Reshaping a helical minibinder against a Nonlabens malectin domain protein

The starting design is a 73-residue minibinder that sets two helices against a site made mostly of loops. Its target is a malectin domain-containing protein from Nonlabens, and the sequence used may cover just one domain.

Target: MLLFTFLLTSPTYGQVGINTIEPDPSAMLDITSSDKGVLFPRMDLNDLNEAAPVTNPQKSLMVWNTDEANGGALEGFYYWDGTKWSSLKGETSPELSGVYGQSTLSNDGNYNLQRNNNTAITGPSSSSGSSGVNVSNQFSMSTQISGIYEVIFTITFRKEQNNGADQIQFFLSENNNPLPAATLTAALTRNKETVTFKGLVELRAFQTYGLGISRSNQAPNSVALTIFSDLTQFSLERQ

Starting binder: SKEERFAEIYEGLGILQPIYDKLEAELERIFKENPNLSKEERKEIEREYNKKFDILAKFEKRLIKLYFEIEAE

Every structure and every effect on binding described here comes from computation, not experiment.

On the binder's first helix, Y10, L13 and Q17 lie along the target loop from N162 to A165, with a hydrogen bond from L13's backbone to N162 and another from Q17 to the backbone of N162. Further along, Y20 rests against the target's R190, while D21 and E24 form salt bridges with it.

On the second helix, D54 hydrogen bonds to the target's N191 and A57 sits against it. The binder's E60 and K61 both touch T189 and pair with the target's K159 and E193 respectively, and E60 also bonds to the backbone of R190. Toward the end of the helix, I64 covers the target's A165 and A187, Y67 meets A165, and F68 lies against Q167 and N217.

1. In comparison to the starting design, the binder carrying F to L at position 53 shows a predicted loss of affinity. F53, on the second helix, only grazes the target's N191, and with leucine there the complex cannot be modelled reliably. Leucine keeps the position hydrophobic and offers nothing to an asparagine amide, but the same is true of phenylalanine, so this faint contact does not explain the loss. The starting design stays.

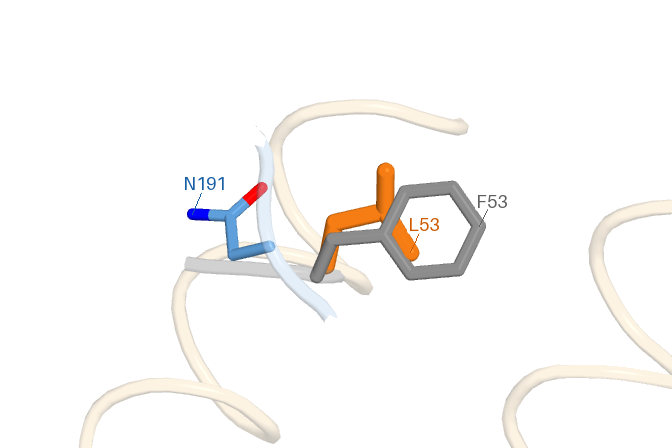
F to L at binder position 53 beside the target's N191, with the old side chain in gray, the new one in orange and target residues in blue. The close-ups each come from a single predicted structure, whose polar contacts are dashed; the description keeps to bonds found in a majority of the models.

2. Computationally, the binder carrying Y to F at position 67 binds comparably to the best design so far. Both rings lie against the target's A165 from late in the second helix. The edit removes only the hydroxyl, and an alanine methyl group has no use for one, so the ring presumably supplies the contact. With nothing gained, Y67 is kept.

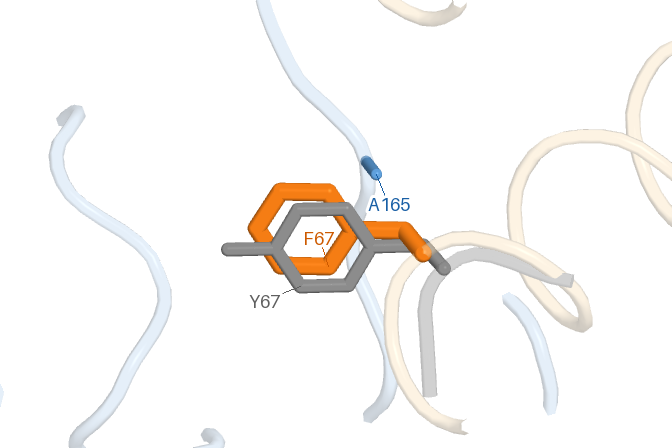
Y to F at binder position 67, with the target's A165.

3. The next edit is D to Y at position 21, and the predicted outcome is a decline in binding. D21, on the first helix, forms a salt bridge with the target's R190. Tyrosine removes that negative charge and puts a bulky ring in its place, and the variant has no dependable placement on the target. The likely reading is that R190 is better served by a compact carboxylate here, and D21 stays.

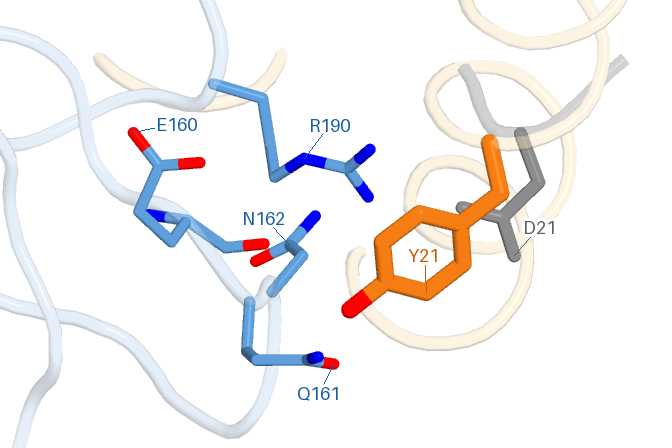
D to Y at binder position 21, laid onto the earlier design's pose, with the target's E160, Q161, N162 and R190.

4. When introduced into this binder, A to F at position 57 is predicted to impair binding. A57 sits on the second helix directly against the target's N191, a close approach that a methyl group allows. The phenylalanine variant gives no trustworthy arrangement of the two chains. I suspect the ring has too little room and holds the helix away from the loop. Alanine is retained.

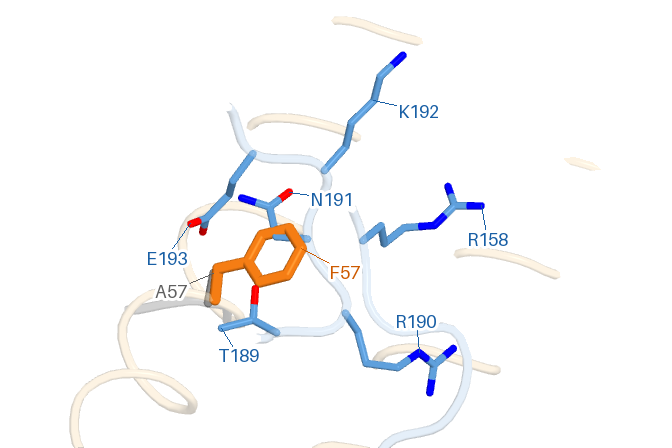
A to F at binder position 57, overlaid on the earlier pose, with the target's R158 and T189 through E193.

5. Introducing Q to K at position 17 is expected to lower binding. Q17 reaches from the first helix to the target's N162, touching it and hydrogen bonding to its backbone. With lysine, the binder's position becomes uncertain. This part of the target already carries the positive charges of K159 and R190, so an added amine may well be repelled. The edit is dropped.

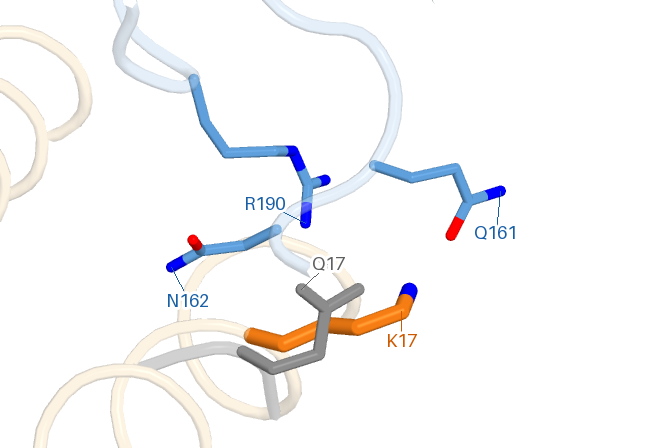
Q to K at binder position 17, placed on the earlier pose, with the target's Q161, N162 and R190.

6. On this prediction, K to R at position 43 would make binding essentially no different. The position is on the second helix but away from the site, and neither side chain makes a lasting contact with the target. Exchanging one long, positive residue for another gives the interface little to respond to, and K43 remains.

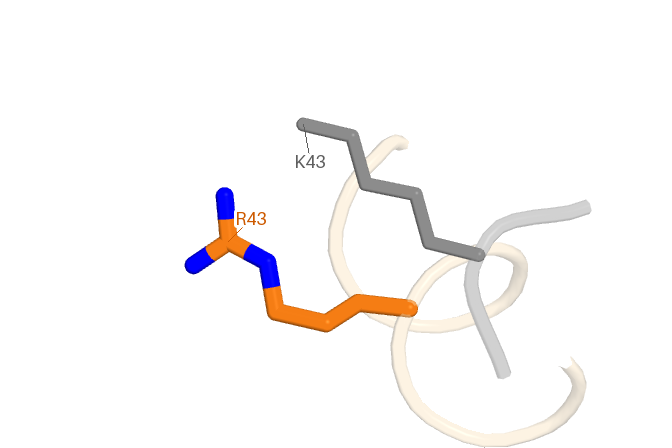
K to R at binder position 43, with no target residue near enough to be drawn.

7. In comparison to the best design so far, the binder carrying F to T at position 53 shows a large predicted gain in affinity. Where the phenyl ring only brushed the target's N191, threonine makes a hydrogen bond to it. On the other helix, the binder's L13 picks up contact with N163 and gives up its backbone hydrogen bond to N162, which suggests a small change in seating. Leucine was also smaller than phenylalanine and did worse, so trimming the ring seems insufficient. More likely, the exposed amide of N191 favors a short, polar partner. T53 is carried forward.

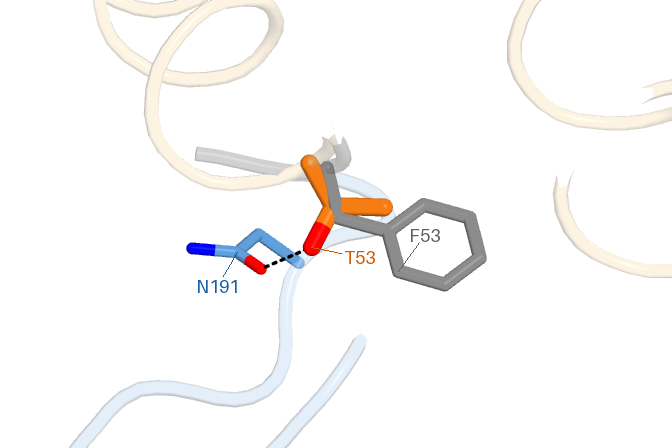
F to T at binder position 53, next to the target's N191.

8. Computationally, the binder carrying F to I at position 68 binds favorably compared with the best design so far. In the T53 design, F68 lies against the target's Q167 and Q218; isoleucine keeps Q167 and meets N217 instead of Q218. Elsewhere, the binder's Y20 comes against N162 and E60 hydrogen bonds to it, while L13 leaves N163 and Y67 leaves Q218. A more compact hydrophobic side chain may let the helix end settle better among these amides, though with so many shifts no single contact can take the credit. I68 joins T53 in the best design so far.

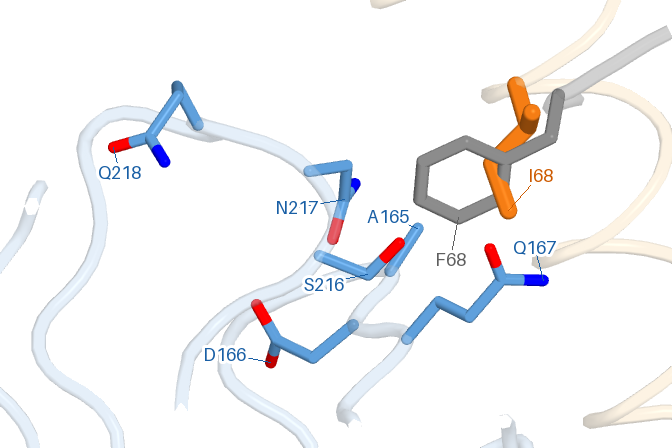
F to I at binder position 68, with the target's A165 through Q167 and S216 through Q218.

9. Another edit to the second helix, I to V at position 64, brings a steep decline in predicted binding. I64 covers the target's A165 and A187, a small nonpolar patch in a largely polar site. Valine still touches both and adds Q167, so the contacts alone do not explain the drop. Being one carbon shorter, it may fill the space over the alanines less snugly: touching more residues need not mean fitting them better. I64 stays.

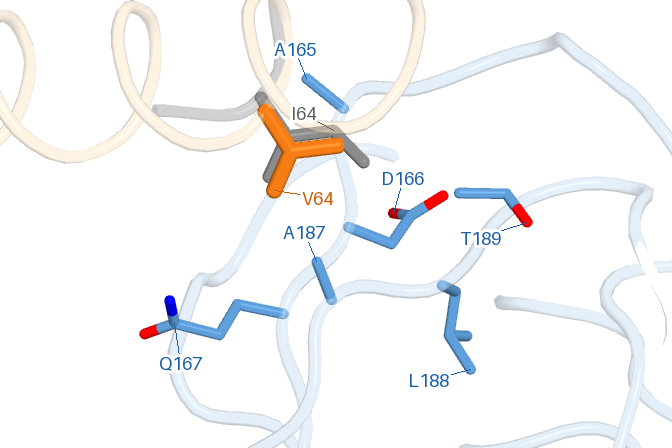
I to V at binder position 64, with the target's A165 through Q167 and A187 through T189.

10. When introduced into the first helix, L to E at position 16 severely impairs predicted binding. L16 has only a marginal contact with the target's N162, yet the glutamate variant cannot be placed with any assurance. So slight a contact hardly accounts for that. The leucine may instead help hold the binder's helices together, a job a charged side chain would do poorly. L16 is kept.

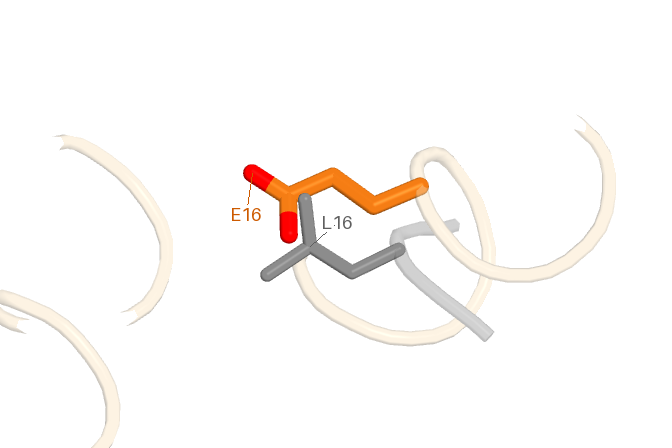
L to E at binder position 16, laid onto the earlier pose, with no target residue close enough to show.

11. Introducing L to Q at position 16 is expected to lower binding sharply. Glutamine is neutral and could in principle hydrogen bond to the target's N162, which leucine merely skims, but again no reliable complex emerges. Charge alone therefore seems an unlikely cause of the glutamate result. Both replacements are polar, which fits a need for hydrophobic bulk here, perhaps to support the fold. Leucine stays.

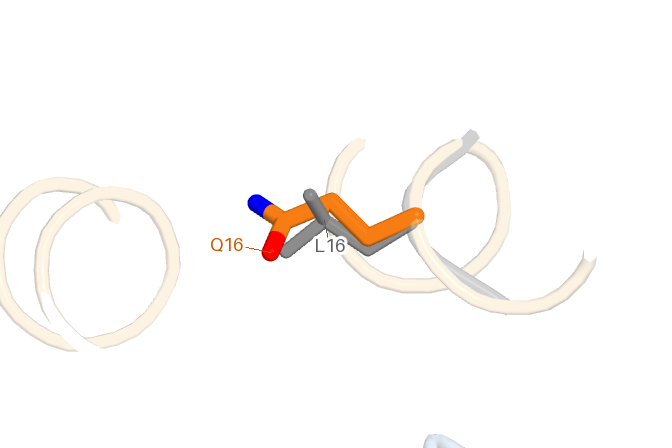
L to Q at binder position 16, overlaid on the earlier pose, with no target residue within drawing range.

12. On this prediction, E to D at position 24 would make binding much weaker. E24 extends from the first helix to form a salt bridge with the target's R190. Aspartate has the same charge on a shorter arm, and with it the binding geometry is in doubt. The carboxylate may no longer reach the arginine, and aspartate is also less comfortable in a helix. E24 is retained.

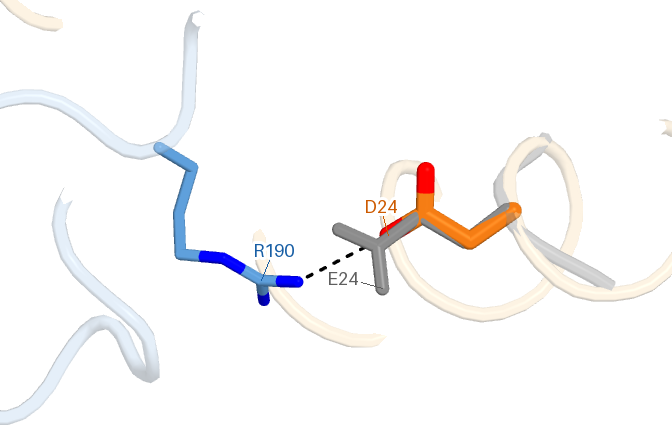
E to D at binder position 24, with the target's R190.

13. In comparison to the best design so far, the binder carrying L to K at position 13 shows a large predicted loss of affinity. L13 lies against the target's G164 and A165, whose minimal side chains let a hydrophobic group come close to the backbone. The lysine variant has no well-defined place on the target. Burying an amine against this surface, not far from the target's K159, is probably costly, and L13 stays.

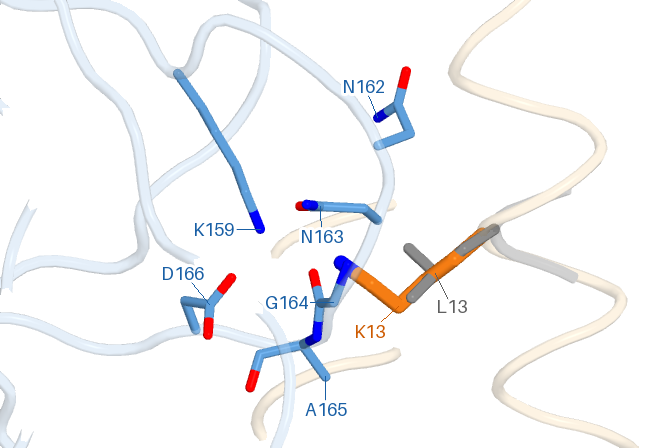
L to K at binder position 13, placed on the earlier pose, with the target's K159 and N162 through D166.

14. Computationally, the binder carrying Y to T at position 20 binds far less favorably than the best design so far. From the first helix, Y20 touches both N162 and R190, spanning two target loops, and its broad ring is a good surface for an arginine to lie against. With threonine, the modelled complex is unreliable. It keeps a hydroxyl but presumably lacks the reach and area to serve these loops, so Y20 remains.

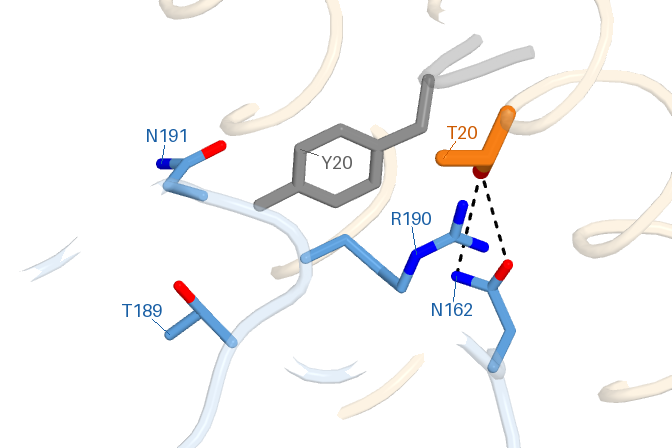
Y to T at binder position 20, with the target's N162, T189, R190 and N191.

15. The edit E to P at position 60 gives a large decline in predicted binding. E60, on the second helix, now hydrogen bonds to the target's N162 and the backbone of R190 while resting against T189. Proline can make neither side-chain bond, and it lacks the backbone NH that a helix depends on. No convincing complex is obtained, and lost bonds and a distorted helix could both contribute. The edit is discarded.

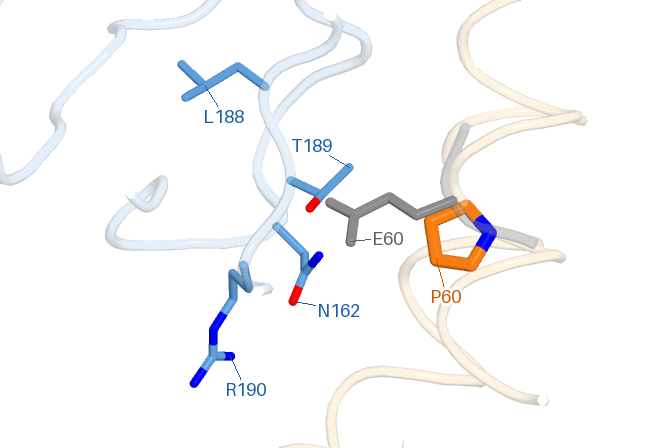
E to P at binder position 60, laid onto the earlier pose, with the target's N162 and L188 through R190.

16. When introduced into this binder, E to Q at position 60 is predicted to impair binding heavily. Glutamine suits a helix and nearly matches glutamate in shape, yet its variant cannot be positioned reliably either. That points to the carboxylate itself, which can accept hydrogen bonds through both oxygens, suiting the target's N162 and R190 backbone. Its charge may also offset K159, its salt bridge partner in the starting design. E60 is kept.

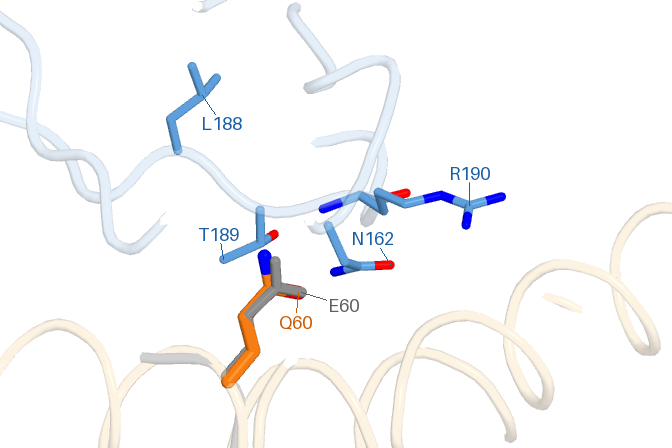
E to Q at binder position 60, overlaid on the earlier pose, with the target's N162 and L188 through R190.

17. Introducing E to R at position 24 is expected to lower binding greatly. The edit replaces the salt bridge partner of the target's R190 with another arginine, and the arrangement of the chains becomes uncertain. Repulsion is the natural inference. Taken with the aspartate result, it suggests that this position needs both negative charge and glutamate's length, so E24 stays.

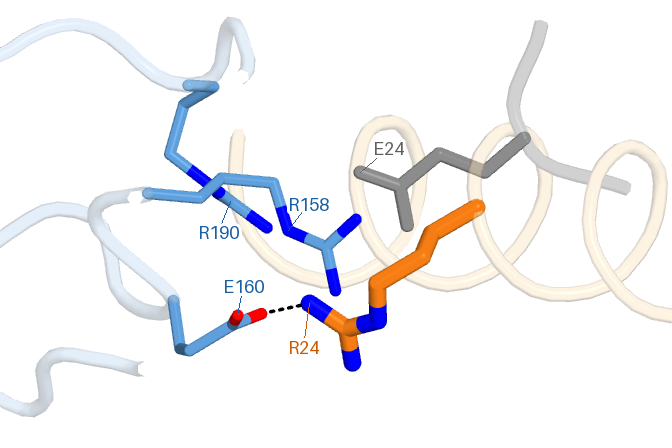
E to R at binder position 24, with the target's R158, E160 and R190.

18. On this prediction, Q to Y at position 17 would make binding much stronger. By this stage Q17 simply rests against the target's N162. Tyrosine keeps that contact, extends to N163 and R190, and hydrogen bonds to K159 and the backbone of G164. The binder's D21 also gains a hydrogen bond to N162, while E60 loses its bond to that residue, Y20 moves off it and L13 leaves G164. The ring appears to fill space between the two loops, with its hydroxyl finding polar partners. Unlike the lysine tried earlier, it brings no positive charge toward K159 and R190. Y17 is carried forward.

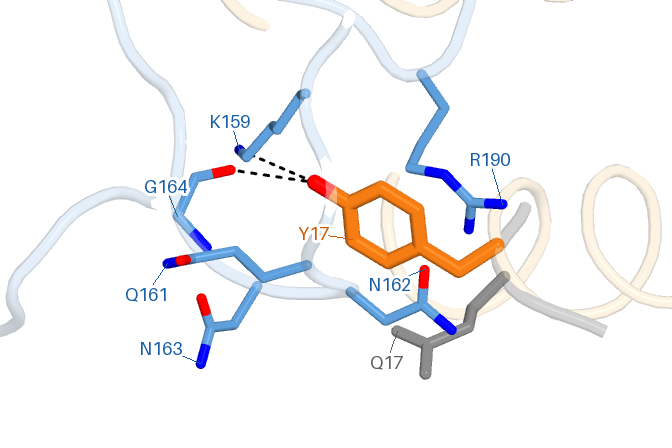
Q to Y at binder position 17, with the target's K159, Q161 through G164, and R190.

The best design overall combines Q to Y at position 17, F to T at position 53 and F to I at position 68. It is predicted to bind far better than the start, and its interface is modelled with confidence. That interface also includes a hydrogen bond from the binder's E71 to the backbone of the target's Q218.

Final binder: SKEERFAEIYEGLGILYPIYDKLEAELERIFKENPNLSKEERKEIEREYNKKTDILAKFEKRLIKLYIEIEAE

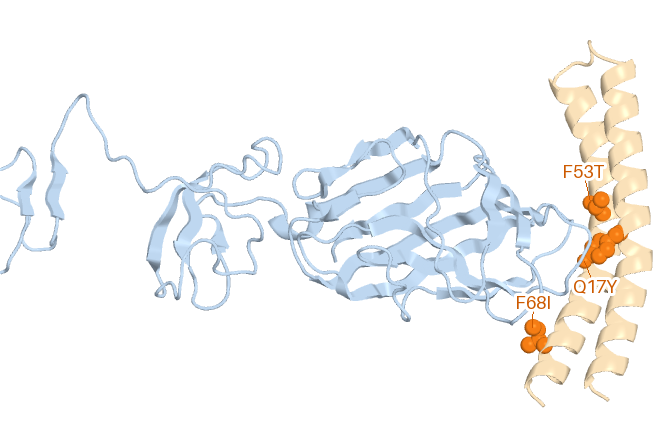
The whole final complex, with the target in pale blue, the binder in pale orange and the side chains that differ from the start as orange spheres.

For this target, the predictions favor a binder that surrounds R190 with acidic and aromatic side chains: aspartate at 21, glutamate at 24, tyrosine at 20, and glutamate at 60 to meet the arginine's backbone. Tyrosine at 17 links that loop to the target's K159 and N162 through G164. Beside the target's N191, they favor small residues, with threonine at 53 offering a hydrogen bond and alanine at 57 allowing a close approach. The binder's D54 and K61 also make polar contacts, with N191 and E193, but were never varied.

Over the target's A165 and A187, the preference is for hydrophobic side chains, with leucine at 13, isoleucine at 64 and either tyrosine or phenylalanine at 67. Isoleucine is favored over phenylalanine at 68, and leucine is worth keeping at 16 despite its scant contact with the target. The predictions argue against positive charge at 13, 17 or 24, polar residues at 16, a bulky ring at 21 or 57, and proline or glutamine at 60. They also warn against shortening the side chains at 20, 24 and 64, even where the replacement looks chemically similar.